The target is a YgiT-type zinc finger protein from a Chloroflexota bacterium: MMDVEHQPPAVCPRCRCTVRPAMVRTDIWANDHLYIVEDVPAFICDGCLEQFYDDDVTDALRRLNEDGFLSIVPCREILVPVYSLAGEVQRARSSR

The starting binder is a nanobody: EVQLVESGGGLVQAGGSLRLSCVASGITVSSSMLAWYRQPPGNERDWVATIWKKRILYADSVKGRFTVSRDNAKNTLYLQMNSLEPEDTATYYCWDYFNIIWGQGTLVTVSS

Predicted starting complex, target first:
Amino acid sequence: MMDVEHQPPAVCPRCRCTVRPAMVRTDIWANDHLYIVEDVPAFICDGCLEQFYDDDVTDALRRLNEDGFLSIVPCREILVPVYSLAGEVQRARSSR
Amino acid sequence: EVQLVESGGGLVQAGGSLRLSCVASGITVSSSMLAWYRQPPGNERDWVATIWKKRILYADSVKGRFTVSRDNAKNTLYLQMNSLEPEDTATYYCWDYFNIIWGQGTLVTVSS
Repeated sequence: MMDVEHQPPAVCPRCRCTVRPAMVRTDIWANDHLYIVEDVPAFICDGCLEQFYDDDVTDALRRLNEDGFLSIVPCREILVPVYSLAGEVQRARSSR
Repeated sequence: EVQLVESGGGLVQAGGSLRLSCVASGITVSSSMLAWYRQPPGNERDWVATIWKKRILYADSVKGRFTVSRDNAKNTLYLQMNSLEPEDTATYYCWDYFNIIWGQGTLVTVSS
């Protein structure tokens, strides 16, 4: 098993488009909680928008996830309504 | 306290060269993900180049003309700008991805 140095690619391996640096937002589902992490440094493919993280960034996110985000204070919290689609397909059909 | 201070801007004729400096404090340039951006008058900030570890990425519009380097002893990031064109006129900013901080900028004016 080879331990490959994990570097973001210079060119996207799937679409061969330029990869550019950016700050992104990511969501992490853990133990029935949704965590939104902003200000994540990443490299983004111009073609497919796939995000690539450097090992240092991935390690930081992993550490936060492992302790349930208890080591930092949220910058803000938002109310996220949760909807069920139950019955709505039938309702849409009745409405034409 | 993290600070980034740009300098080296000025007036230069088309075809000329200029080197910008970004002196950092509160961070170590060699272990930081840093970028140059520029804001032409009346326009949004545009990405110019990013340096992280051994990788340097350039915007297509500056590739081959601009070079990014670091001086770790001076904790300074450089942007060497060659073959300057009037469209390179902008305020140039240094950016730190990890701390989400901008420098105050240095103005570059390229005259015909």

Residues are numbered sequentially along each chain, without an antibody numbering scheme. The nanobody sits across target strands carrying P21, M23, P41 and F43. Its CDR1 residue M33 rests on P41 and F43, while CDR2 covers F43, reaches the P8–P9 loop and pairs K53 with the target's D54 and D56. CDR3 lies against P21, M23, D39 and P41, and the framework also meets P21.

Every structure is modelled, and every verdict on binding comes from computation rather than experiment. Each variant is compared with the template, the best design so far.

## Variant 1

In CDR2, W52 contacts target F43 and hydrogen-bonds to target D54, while L57 also leans on F43. What does W52N/L57F do?

Prediction: The pair is beneficial and becomes the template. N52 hydrogen-bonds to target Q7 and D54, and F57 spans target A10 and F43. The binder's T50 shifts from P21 to F43, its K54 and W95 reach Q7 and M23, and its K53 loses the salt bridge to D54. Broader nonpolar cover and a new hydrogen bond may both help, but their effects cannot be separated.

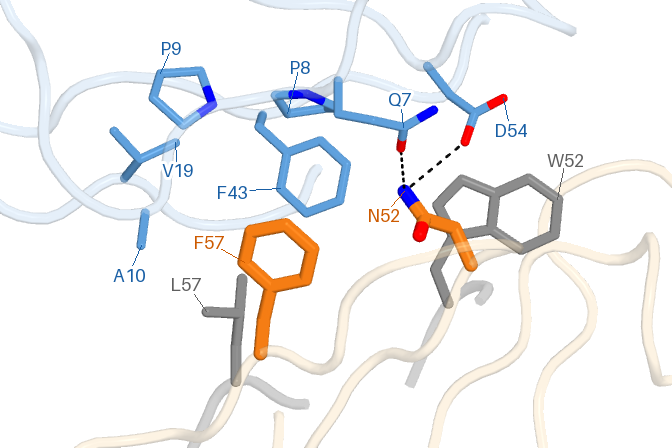
W52N/L57F near target Q7, A10, F43 and D54, with old side chains gray, new ones orange and target residues blue. In every panel, a dashed line is a polar contact in that particular model; the text follows the consensus of the predictions, so the two can differ.

## Variant 2

R55 in CDR2 hydrogen-bonds to the target's P8 backbone and touches A10; Y97 in CDR3 covers target P21, M23 and P41. How does R55Q/Y97L fare?

Prediction: It ranks worse. Q55 keeps the backbone bond and trades A10 for Q7, while L97 loses P21. Although binder M33 and I100 gain contacts, the smaller leucine may cover the strand less well. Either mutation could be responsible.

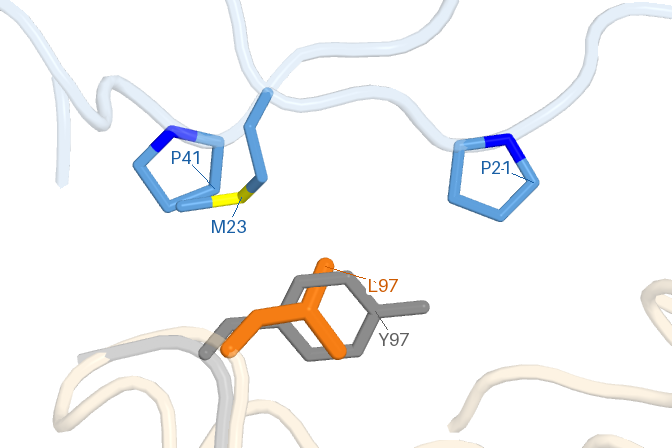
Y97L beside target P21, M23 and P41.

## Variant 3

T50 in CDR2 sits against target F43. What follows from T50S, which removes a methyl group?

Prediction: The mutation is deleterious. S50 only grazes target P21 and F43, suggesting that the methyl fills useful space beside these rings.

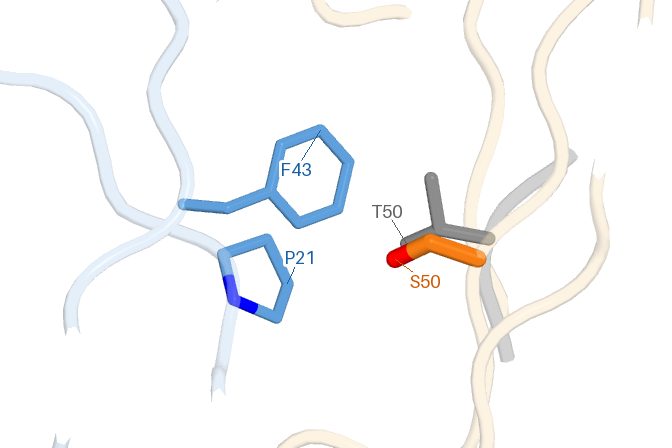
T50S with target P21 and F43.

## Variant 4

S31 in CDR1 just brushes target D56. Does S31N change anything?

Prediction: It is neutral, and the template stays. N31 makes no lasting target contact, probably because it lies at the edge of the interface.

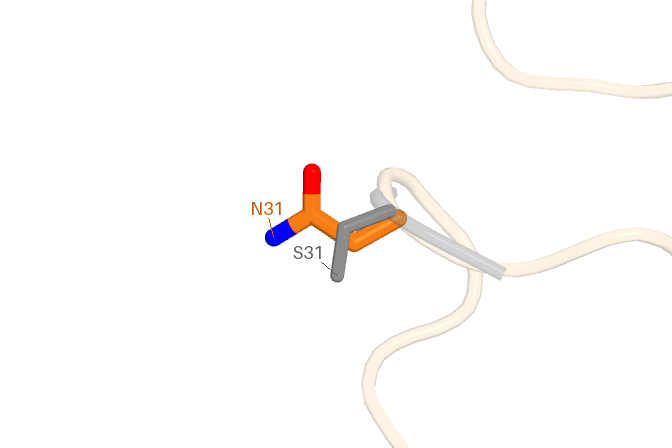
S31N, with no target residue close enough to draw.

## Variant 5

N52 hydrogen-bonds to target Q7 and D54, and F98 in CDR3 rests on target P41 and V57. What happens with N52K/F98R?

Prediction: The variant ranks far worse, with no reliable binding pose. Despite the acidic target residues nearby, two long, charged side chains may fit poorly, particularly where a ring covered nonpolar surface. Neither mutation is isolated.

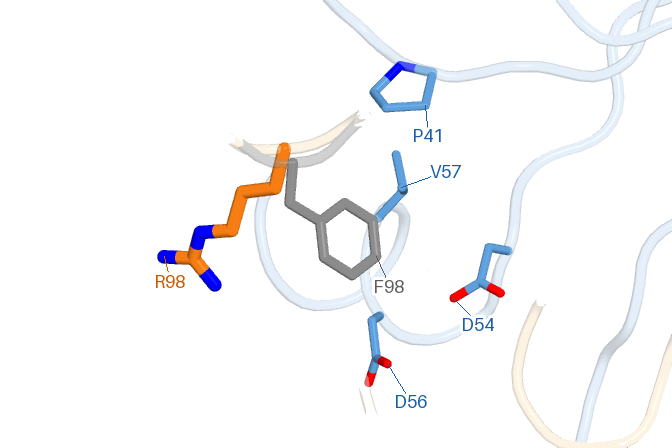
F98R overlaid on the template's pose, near target P41, D54, D56 and V57.

## Variant 6

N52D/F57L alters both the binder's link to target Q7 and D54 and its ring against A10 and F43. What is the effect?

Prediction: It is strongly deleterious, and the model cannot place the binder with confidence. Leucine at 57 was compatible with the starting pose, so repulsion between D52 and target D54 is a plausible cause, though losing the ring may contribute.

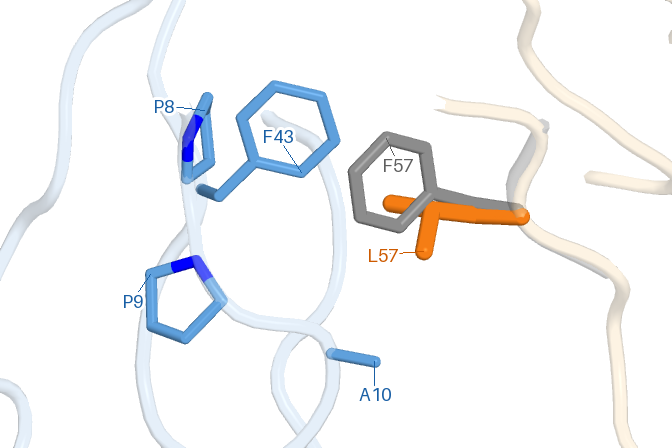
F57L overlaid on the template's pose, beside target P8, P9, A10 and F43.

## Variant 7

M33 in CDR1 nestles against target P41 and F43. Where does M33R rank?

Prediction: Far below the template, without a dependable pose. Arginine is flexible like methionine, but burying its charge against these nonpolar rings is probably costly.

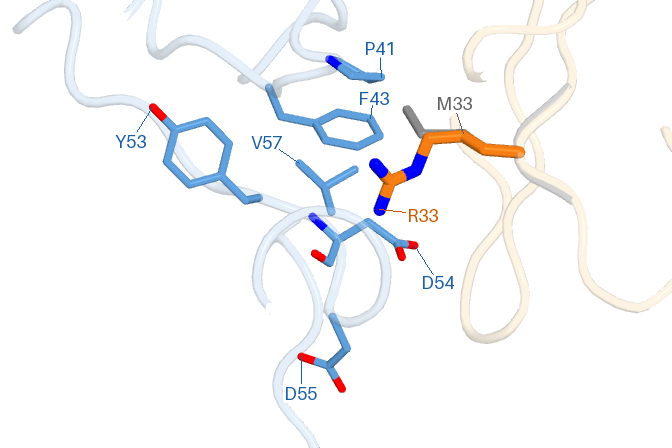
M33R overlaid on the template's pose, with target P41, F43 and D54 among its neighbors.

## Variant 8

F98 covers target P41 and V57. What does F98N do?

Prediction: This single mutation is strongly deleterious and leaves the pose uncertain. A small amide likely cannot replace the ring's hydrophobic contact, an explanation that also fits the earlier variant carrying F98R.

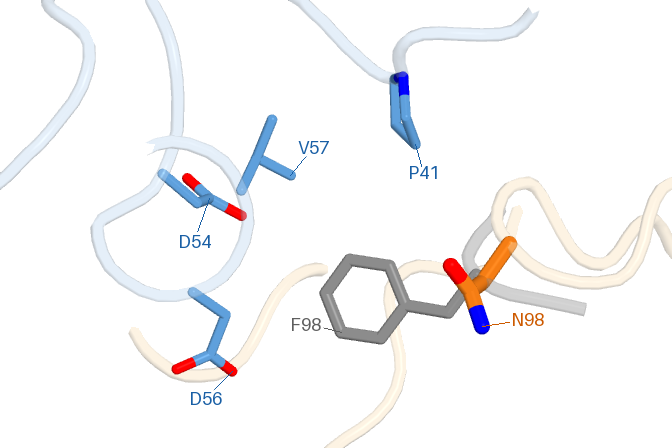
F98N near target P41, D54, D56 and V57.

## Variant 9

R55 bonds to the target's P8 backbone and lies against A10. How does R55L compare?

Prediction: It ranks worse. L55 makes only glancing contact with P8 and A10, the binder's K54 loses Q7, and T50 slips from F43 to P21. Leucine's side chain cannot donate a hydrogen bond, which may loosen the hold on this loop.

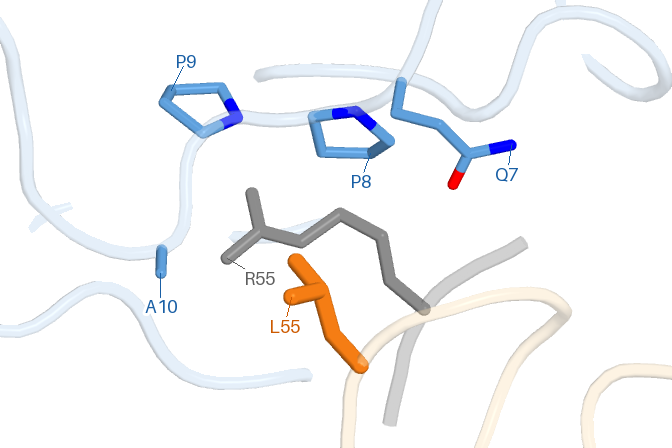
R55L beside target Q7, P8, P9 and A10.

## Variant 10

Together, R55 and F57 engage target P8, A10 and F43. What comes of R55S/F57N?

Prediction: The ranking falls sharply, and no convincing pose emerges. Two short polar side chains probably lack both the reach to the loop and the surface to cover F43; their individual costs are unknown.

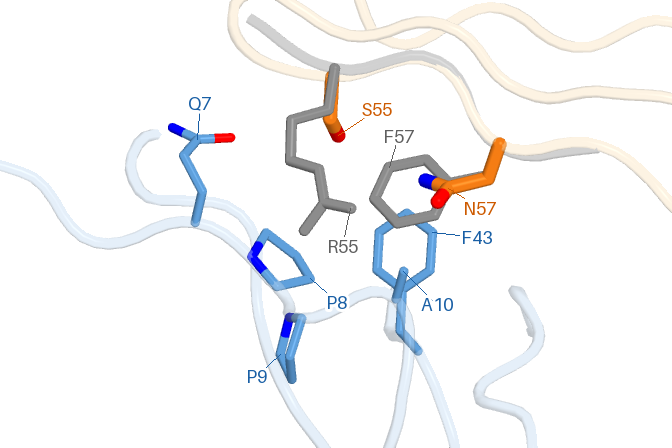
R55S/F57N overlaid on the template's pose, near target P8, A10 and F43.

## Variant 11

M33 contacts target P41 and F43, while R55 contacts P8 and A10. Both become hydrophobic residues of different shapes in M33I/R55F. How does it fare?

Prediction: The pair is strongly deleterious, with no trustworthy placement. Branched isoleucine may fit less well than methionine, and phenylalanine cannot supply arginine's hydrogen bond. Either could account for the drop.

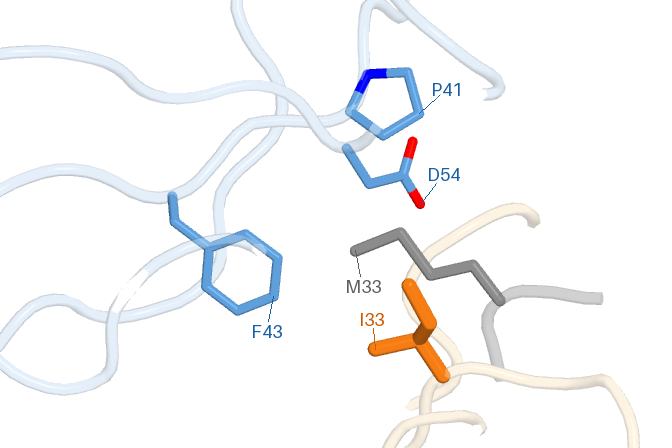
M33I with target P41, F43 and D54.

## Variant 12

M33Y puts an aromatic ring where methionine meets target P41 and F43. What is the result?

Prediction: It ranks far worse and yields no settled pose. Considering arginine and isoleucine too, this spot seems to prefer a slender, flexible, uncharged side chain.

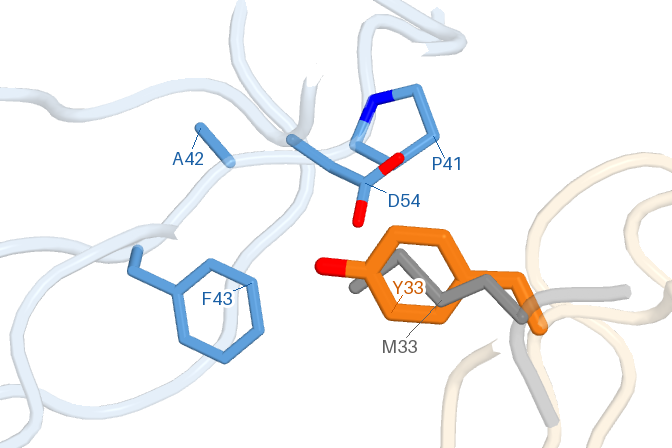
M33Y near target P41, A42, F43 and D54.

## Variant 13

N52 hydrogen-bonds to target Q7 and D54. What does the similarly sized but nonpolar N52L do?

Prediction: It is beneficial and is carried forward. L52 lies against target F43 and D54, and binder K53 regains its salt bridge to D54. T50 returns from F43 to P21, while the binder's K54 and W95 lose their contacts with Q7 and M23. Covering F43 and restoring the charge pair apparently outweigh the lost hydrogen bonds.

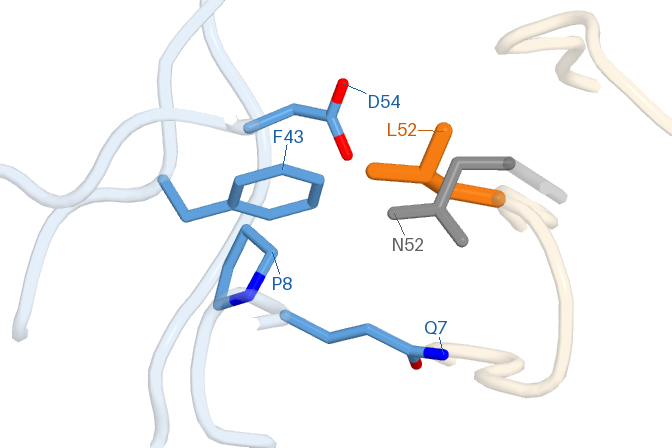
N52L beside target Q7, P8, F43 and D54.

## Variant 14

In this template, L52 contacts target F43 and D54, and R55 only skims Q7, P8 and A10. What happens with L52T/R55D?

Prediction: The variant ranks far worse and binds in a different modelled pose. T52 hydrogen-bonds to target D54 and touches D56 but leaves F43. D55 meets F43 and sits close to the like-charged D54. Repulsion and lost hydrophobic cover are both plausible causes.

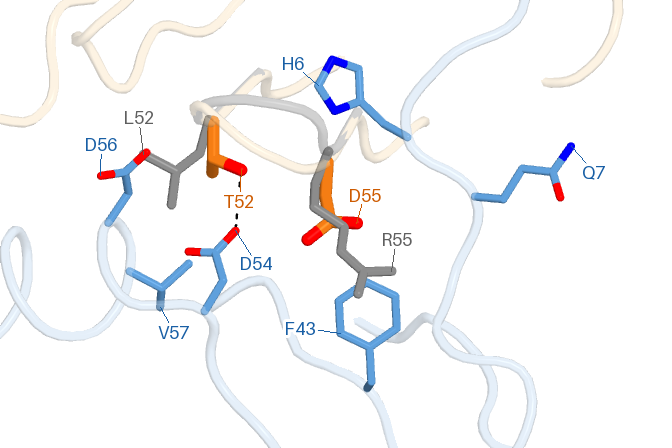
L52T/R55D near target F43, D54 and D56, with the old binder overlaid on the new pose.

## Variant 15

M33 still rests on target P41 and F43. How does M33Y fare with leucine now at 52?

Prediction: Again it is strongly deleterious, with no credible pose. The same result in two templates suggests that tyrosine's bulk is a local problem.

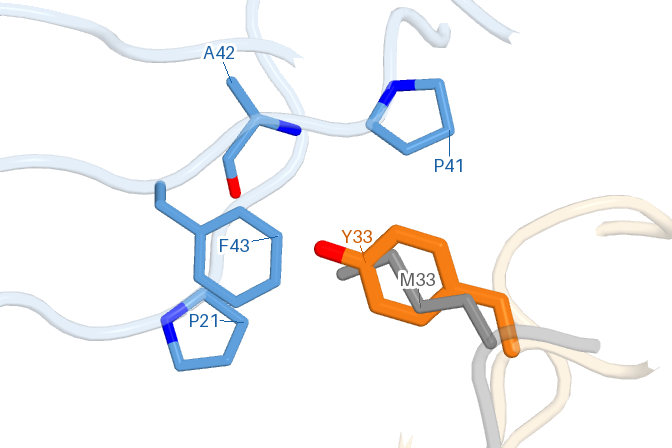
M33Y with target P21, P41, A42 and F43.

## Variant 16

Y97 covers target P21, M23 and P41. What follows when Y97F removes its hydroxyl?

Prediction: It ranks better and becomes the template. F97 keeps those contacts and adds target A22. Elsewhere in the binder, T50 moves from P21 to F43, F57 reaches P8, and framework D60 hydrogen-bonds to T18. A fully nonpolar ring may settle more closely on the strand, while offering reach that leucine lacked.

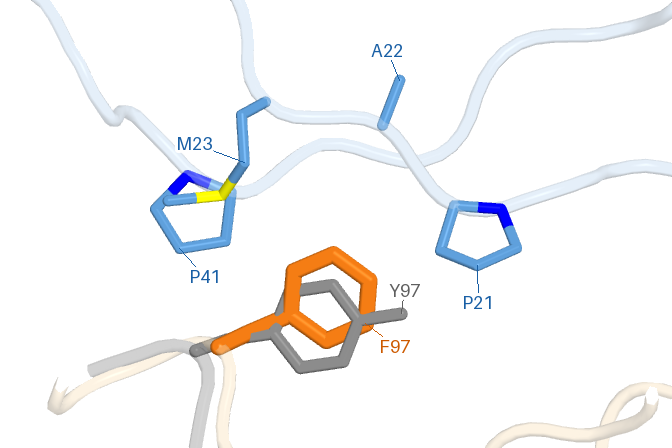
Y97F against target P21, A22, M23 and P41.

## The final design

The best design carries W52L/L57F/Y97F: EVQLVESGGGLVQAGGSLRLSCVASGITVSSSMLAWYRQPPGNERDWVATILKKRIFYADSVKGRFTVSRDNAKNTLYLQMNSLEPEDTATYYCWDFFNIIWGQGTLVTVSS

It is predicted to rank far better than the start, although confidence in its modelled interface is only moderate.

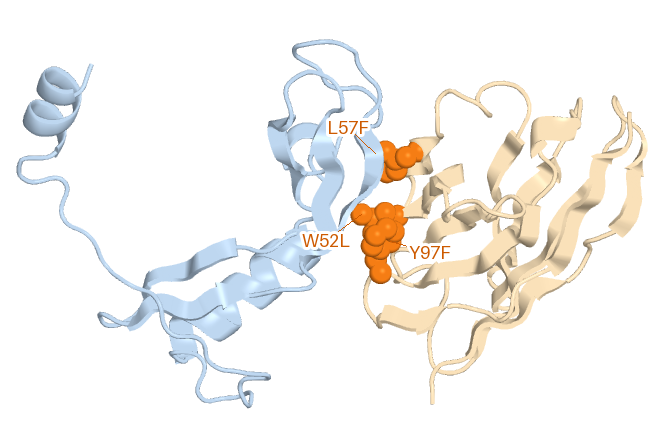
The final complex, with the target pale blue, the binder pale orange and side chains that differ from the start as orange spheres.

## What this target wants

The predictions favor close hydrophobic cover of the target's P21, M23, P41 and F43. On the binder, that means slender methionine at 33, phenylalanine at 97 along the P21–M23 strand, and phenylalanine at 98 over P41 and V57. Around target F43, they favor threonine over serine at 50 and leucine over asparagine at 52. Phenylalanine at 57 links F43 to the P8–A10 loop, though its benefit is never tested alone.

Polar contacts border this patch. Binder K53 pairs with target D54 and D56, R55 bonds to the P8 backbone, and framework D60 and K63 bond to T18. Of these, only R55 is varied, and every variant replacing it ranks worse. Position 31 appears tolerant, judging from one mutation.

The predictions discourage charge or bulky rings at binder position 33, polar side chains at 98, and trimming 50. They also argue against acidic residues at 52 or 55, near the target's D54, although that evidence comes only from paired mutations.